Minibinder design against a Roseobacter putative response regulator

This site asks a small helical protein to cover a chemically mixed surface, where aromatic and aliphatic side chains lie among charged groups and backbone that needs hydrogen-bond partners. The target is a putative response regulator from Roseobacter, possibly one domain of it, and the binder has 67 residues. All structures and binding outcomes here are computed, not measured.

Target sequence: MHVLIVEDSDDDFEATLRALDLDKVGGVKISRSLGGQNAWELLLAQSSNDEQASDQNCQFVILDLNMPGLDGRGLLSKMKAHDRIKLIPVAVLSTSDDKSDVDACYRKGANAFIRKPVNWEDFVKKMSSLKAFWFQQAELPSWR

Starting binder: MTLEELIEATYLSGKAAYGEKIGEGMADFLNIEAANLRDAGWTDQQAYEFLKPVVEIQEEIARRNNQ

Backbone model:
């Protein structure tokens, strides 16, 4: 599984990695983009490659909405408007508690919504559930 | 099928494939997402119609990874 984390904050990126606890989950590769435009260009390039190593292609996106330039909402919209890229699942991370923002993300095709933490334990629980649902590598990665 | 039935089916399928801990986590994921949708004003039927394809996407990814 190749996961792209789109996050411009080093602290938030590190918190996300720590909450995912991927050191104990084999077969997961992490890449990072610092902004929506860079992430879009990476995804667009991989979708245009007719011959591709599937382990190099991004298969899941964790997307922060709060970014300069092309923000997460814009990236989500571009992804779900593209015939091939729309098939990549997207989990959205946001500080927003506004019902209309949550509703808009899901209607744009987000596959998960996680509010950035007020509470570390709650954040870890939510990231753990996302890991269980999407990254079903057992705790014995070599048998995958 | 209801939203509750979808979540229970996902738990049982995940438990059979990956064990109790993973099955519980997969059900937790759907419960968390359903709560988000309800907070955003969605009915349980709307949440079901949204989450059923999400489960199908996950099942397809899992199928590819297990082949």
């Amino acid at each position: 599984m190749h996961v792209l984390i789109v996050e411009d904050s080093d602290d938030d990126f590190e918190a996300t990695l720590r909450a995912l606890d991927l050191d104990k989950v084999g077969g997961v590769k992490i890449s990072r983009s610092l902004g929506g435009q860079n992430a879009w260009e990476l995804l667009l390039a991989q979708s245009s490659n007719d011959e591709q190593a599937s382990d190099q292609n991004c298969q899941f996106v964790i997307l922060d909405l709060n970014m300069p330039g092309l923000d997460g909402r814009g990236l989500l919209s571009k992804m779900k408007a593209h015939d091939r890229i729309k098939l990549i699942p997207v989990a959205v991370l946001s500080t927003s508690d506004d019902k209309s923002d949550v509703d808009a993300c899901y209607r744009k095709g987000a596959n998960a919504f996680i509010r950035k933490p007020v509470n570390w334990e709650d954040f870890v629980k939510k990231m753990s559930s996302l890991k269980a649902f999407w990254f079903q590598q057992a705790e014995l990665p070599s048998w995958r | 099928m209801t939203l509750e039935e979808l979540i229970e089916a996902t738990y049982l399928s995940g438990k059979a494939a990956y064990g109790e801990k993973i099955g519980e986590g997969m059900a937790d994921f759907l419960n968390i997402e359903a709560a988000n949708l309800r907070d955003a004003g969605w009915t349980d039927q709307q949440a079901y119609e949204f989450l059923k394809p999400v489960v199908e996407i996950q099942e397809e990814i899992a199928r590819r990874n297990n082949q």

The binder meets the target mainly through its second and third helices. Each trial makes replacements in the template, the best binder so far, and is compared with it. The template stays unless a variant is predicted to beat it.

The predicted outcome of Phe50Ile/Gln58Met is a large loss of binding. Both third-helix positions keep their target partners, Tyr106 for residue 50 and Phe133 and Trp134 for residue 58. However, the binder shifts, and its Phe29 and Leu30 leave target Phe133. That lost packing may explain the drop, though neither replacement can be singled out.

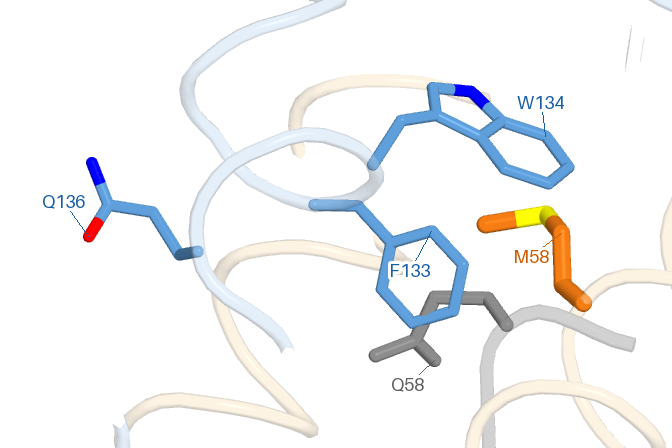
Gln58Met near target Phe133, Trp134 and Gln136, with the old side chain gray, the new one orange and target residues blue. The close-ups each come from a single predicted structure, whose polar contacts are dashed; the text follows the consensus of the predictions, so the two can differ.

Glu33Pro/Phe50Val probably leaves the binder holding the target less tightly. In the second helix, Glu33 hydrogen-bonds to target Tyr106 and the backbone of target Phe113. Proline makes neither bond and tends to distort helices, while the smaller Val50 only grazes Tyr106. Either change could contribute.

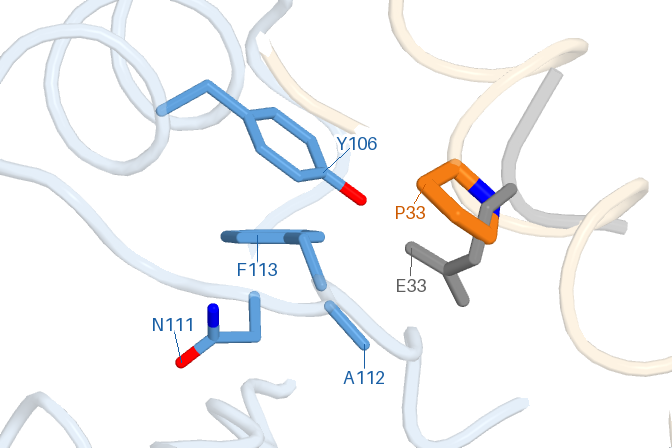
Glu33Pro with target Tyr106, Asn111, Ala112 and Phe113.

Carrying Met26Leu/Leu30Met, the binder forms a weaker modelled interaction than the template. Both second-helix residues still touch target Phe133, but residue 26 loses target Ala132, and binder Val55 slips off Phe133. The swap preserves composition, which suggests that the placement of each shape matters.

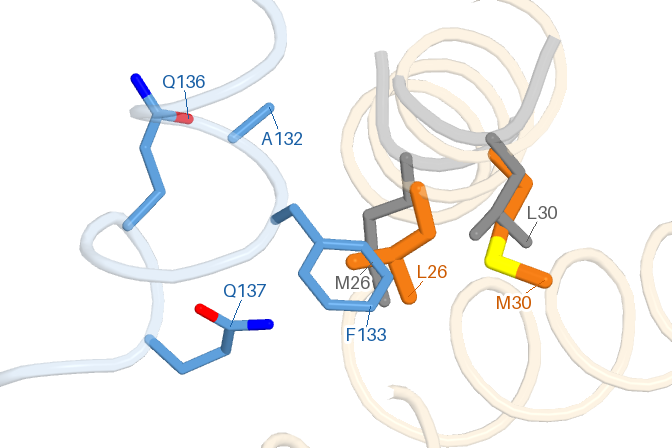
Met26Leu/Leu30Met beside target Ala132, Phe133, Gln136 and Gln137.

Ile32Met/Asp39Glu is expected to leave binding about as it is. On the second helix, Met32 adds target Ile114 to the existing contact with target Lys126. Where Asp39 only brushes target Lys99, the longer Glu39 rests against it and forms a salt bridge with target Arg115. Binder Glu33 loses its bond to the target backbone, perhaps offsetting these additions.

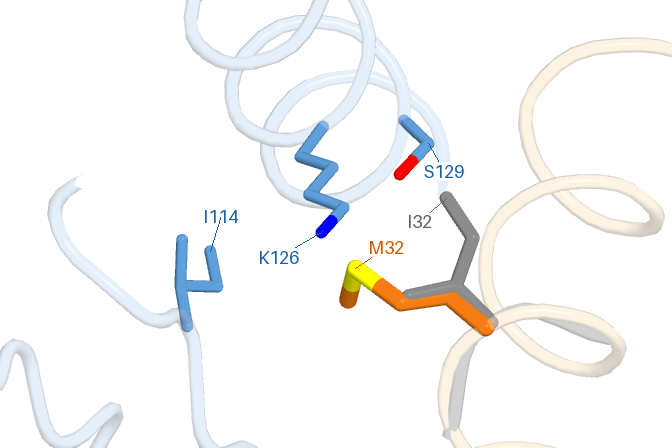
Ile32Met with target Ile114, Lys126 and Ser129.

Met26Leu alone renders the binder less potent at binding in the prediction. Again residue 26 keeps target Phe133 but loses target Ala132, and binder Val55 leaves Phe133. Unbranched, flexible methionine seems to span the two target residues better than leucine, which could also account for the result of the earlier swap.

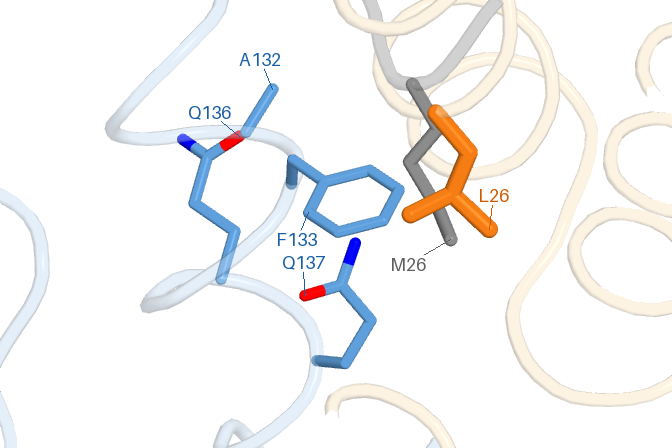
Met26Leu beside target Ala132, Phe133, Gln136 and Gln137.

For Glu33Gln, the prediction is enhanced binding, and this variant becomes the template. The contacts do not explain the gain: glutamine keeps the hydrogen bonds to target Tyr106 and the Phe113 backbone, and still lies against target Ala112. One possibility is that a neutral amide costs less to withdraw from water than a carboxylate.

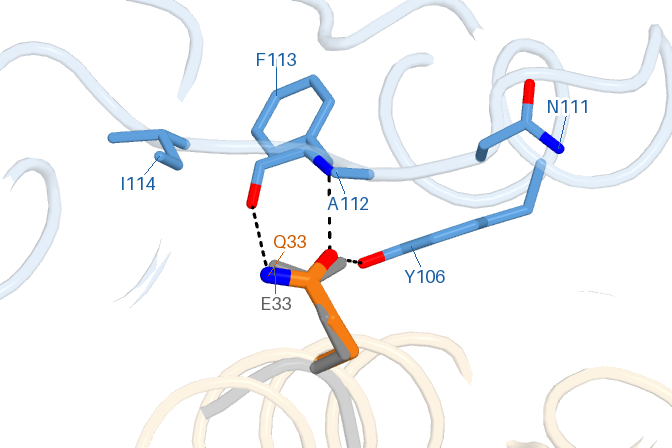
Glu33Gln with target Tyr106, Ala112 and Phe113.

The computed outcome of Phe29Thr/Ile57Trp is a severe loss of binding. In the template, Phe29 of the second helix nestles among target Ala112, Ser129, Leu130, Phe133 and Trp134, and Ile57 of the third leans on Trp134. The variant has no reliable placement on the target. Threonine may underfill the hydrophobic hollow, and tryptophan may crowd its edge.

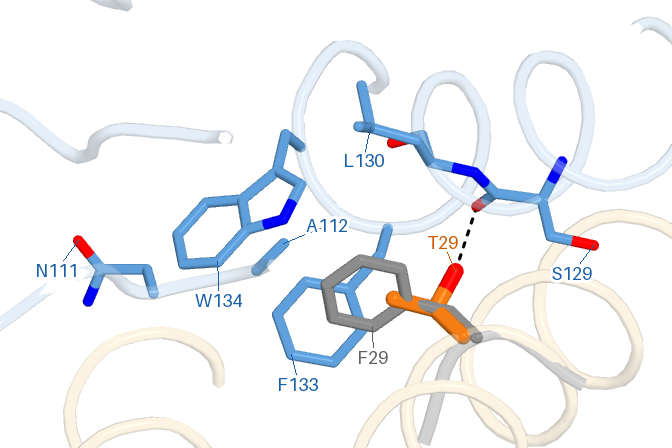
Phe29Thr among target Ala112, Leu130, Phe133 and Trp134.

Leu37Asp probably loosens the binder's hold. This second-helix position trades nonpolar contact with target Tyr106 for a hydrogen bond to it, while neighboring binder Asn36 loses both its bond and its packing there. A carboxylate appears to be a poor substitute for leucine against this ring.

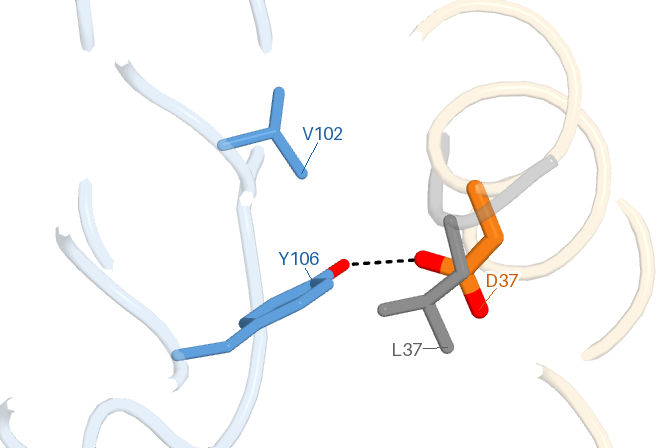
Leu37Asp beside target Val102 and Tyr106.

With Ile22His/Phe29Asp, the predicted interaction is far weaker than the template's. The replacements remove a second-helix isoleucine that touches target Gln136 and the ring that fills the hollow, and the bound arrangement becomes too uncertain to read. A charge facing target Leu130 and Phe133 is a plausible cause, although His22 may share responsibility.

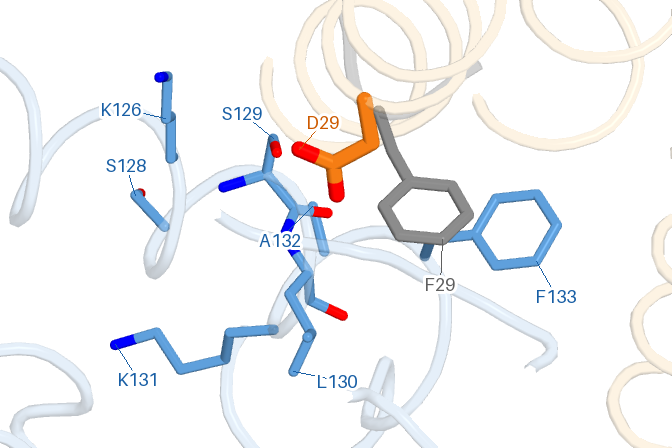
Phe29Asp, with the variant laid onto the earlier design's pose, near target Ser129, Leu130 and Phe133.

Phe29Trp/Ala62Thr is expected to weaken binding. Tryptophan keeps the partners of Phe29 and also reaches target Ile114. In the third helix, Thr62 hydrogen-bonds to target Gln136, which alanine scarcely reaches. These added contacts do not explain a loss; the larger ring may fit awkwardly, or the β-branched threonine may strain its helix.

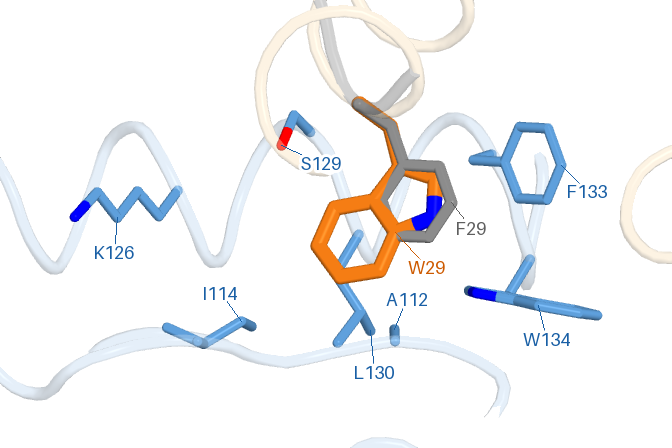
Phe29Trp among target Ala112, Ile114, Leu130, Phe133 and Trp134.

Ile57Pro makes the binder less potent in the computed complex. Isoleucine rests on target Trp134, whereas proline finds no lasting partner. One turn along, binder Ile61 also loses target Pro89 and Trp134, consistent with proline disturbing this stretch of the third helix.

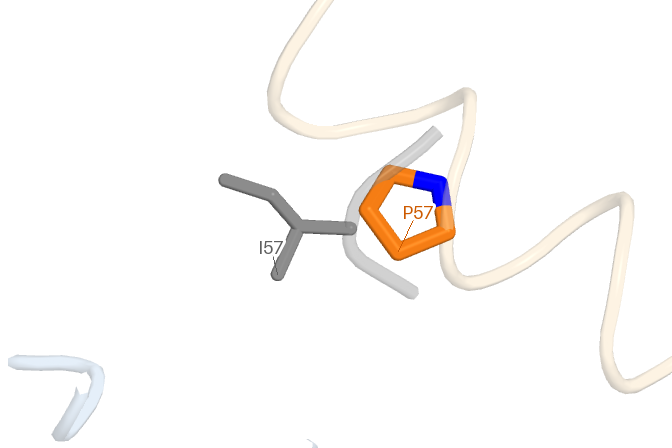
Ile57Pro, with the old binder laid onto the new pose and no target residue near enough to draw.

For Tyr18Met, the prediction is essentially unchanged binding. This first-helix position keeps its contact with target Gln136 and adds Gln137, so the aromatic ring and hydroxyl appear dispensable here.

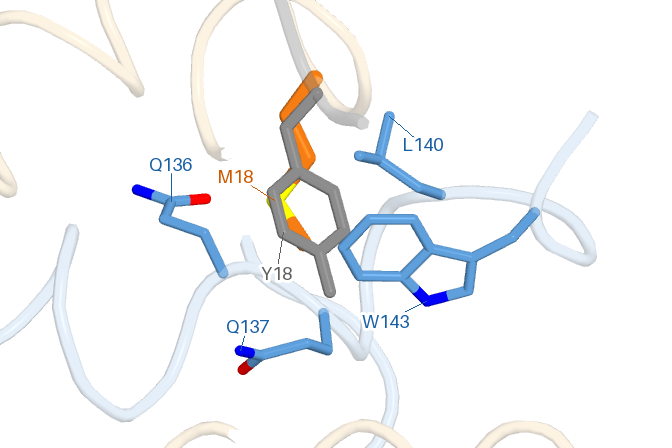
Tyr18Met near target Gln136, Gln137, Leu140 and Trp143.

The modelled outcome of Phe29Tyr/Ile32Met is a loss of binding. Tyrosine retains the ring's contacts and adds hydrogen bonds to target Trp134 and the backbone of target Asn111, while Met32 again reaches target Ile114. Binder Ile61, however, leaves target Pro89 and Trp134. Since Met32 appears earlier in a neutral pair, suspicion falls on the hydroxyl, whose bonds may not repay its burial.

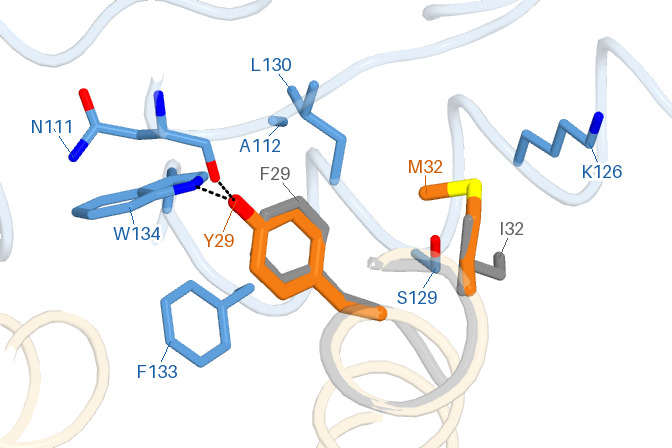
Phe29Tyr/Ile32Met with target Asn111, Lys126, Phe133 and Trp134.

Gln33Glu/Phe50Lys probably leaves the binder holding the target about as tightly. Glutamate keeps the hydrogen bonds at position 33. Lysine preserves the phenylalanine's contact with target Tyr106 and adds hydrogen bonds to the backbone of target Tyr106 and Ala110. As this pair undoes the favorable Glu33Gln, Lys50 may be making up the difference.

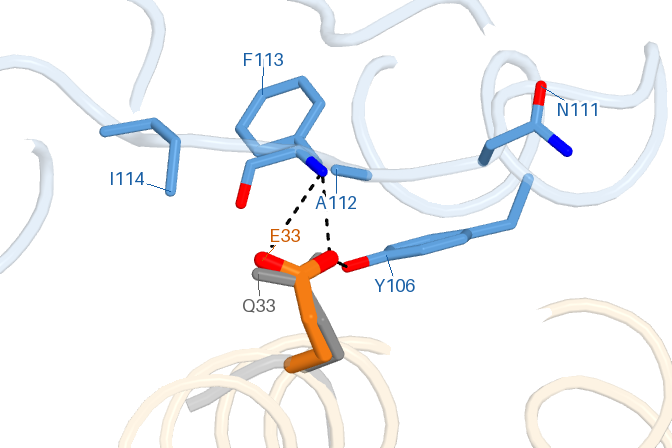
Gln33Glu with target Tyr106, Ala112 and Phe113.

Carrying Tyr18Ile/Gly25Gln, the binder forms a predicted interaction that roughly matches the template's. Residue 18 moves from target Gln136 to Gln137, and Gln25 in the second helix settles against target Ala132, which glycine hardly contacts. Both positions seem to lie on a tolerant rim.

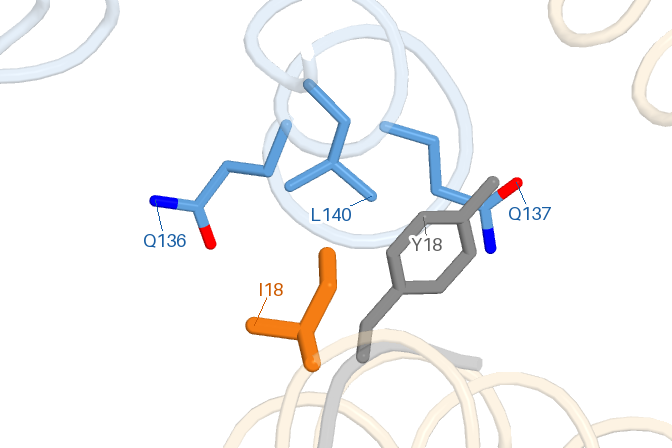
Tyr18Ile near target Gln136, Gln137 and Leu140.

Val54Ala is expected to make little difference to binding. The smaller third-helix residue still touches target Phe133 and Trp134. Binder Ile57 and Gln58 lose Trp134, while binder Asn36 gains a hydrogen bond to target Arg115, so the changes may balance.

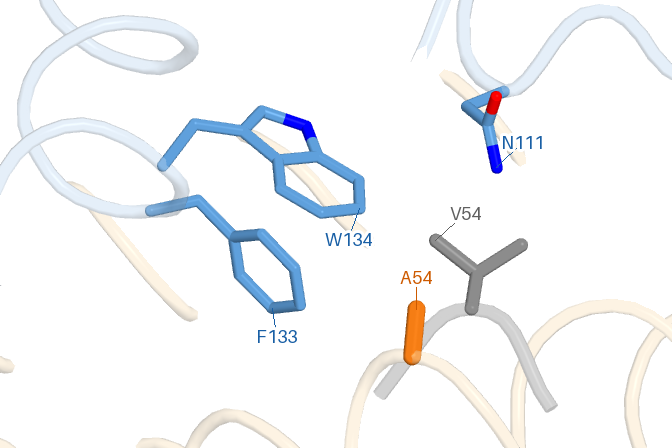
Val54Ala beside target Asn111, Phe133 and Trp134.

Ala40Ile/Phe50Lys renders the binder more potent in the prediction, and the template takes on both replacements. At the end of the second helix, Ala40 touches only target Asp103, whereas isoleucine also reaches target Lys99 and Val102. Lys50 again bonds to the backbone of target Tyr106 and Ala110, its amine being well suited to carbonyl oxygens. Broader packing and these bonds may both help, but neither replacement is tested alone.

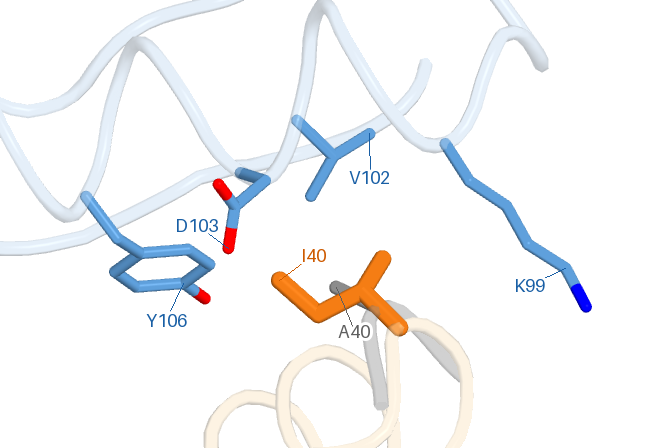
Ala40Ile with target Lys99, Val102, Asp103 and Tyr106.

The best design overall is therefore Glu33Gln/Ala40Ile/Phe50Lys, with a confidently modelled interface and predicted binding far better than that of the starting binder.

Final binder: MTLEELIEATYLSGKAAYGEKIGEGMADFLNIQAANLRDIGWTDQQAYEKLKPVVEIQEEIARRNNQ

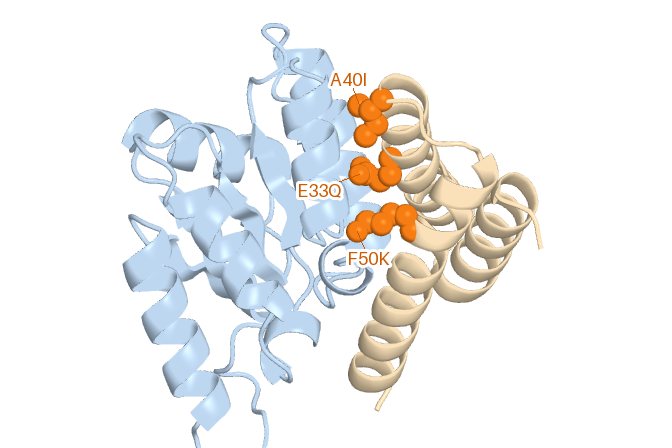
The final complex, with the target pale blue, the binder pale orange and side chains that differ from the start shown as orange spheres.

The predictions favor a binder that covers two patches. Around target Phe133 and Trp134, they favor phenylalanine at binder position 29, flexible methionine at 26 and a nonpolar, helix-compatible residue such as isoleucine at 57. Every variant that replaces Phe29 fares worse, most sharply those with small polar or charged residues, though each carries a second replacement.

Around target Tyr106, the predictions favor a neutral amide at binder position 33 and leucine at 37, with Asn36 and Trp42 retained in support. They also favor isoleucine at 40 together with lysine at 50 to reach the target backbone. Binder positions 18, 25 and 54 appear to allow some variation. The choices to avoid are proline within the contacting helices, leucine at 26 and aspartate at 37, and an extra contact or hydrogen bond is not by itself a sign of better predicted binding.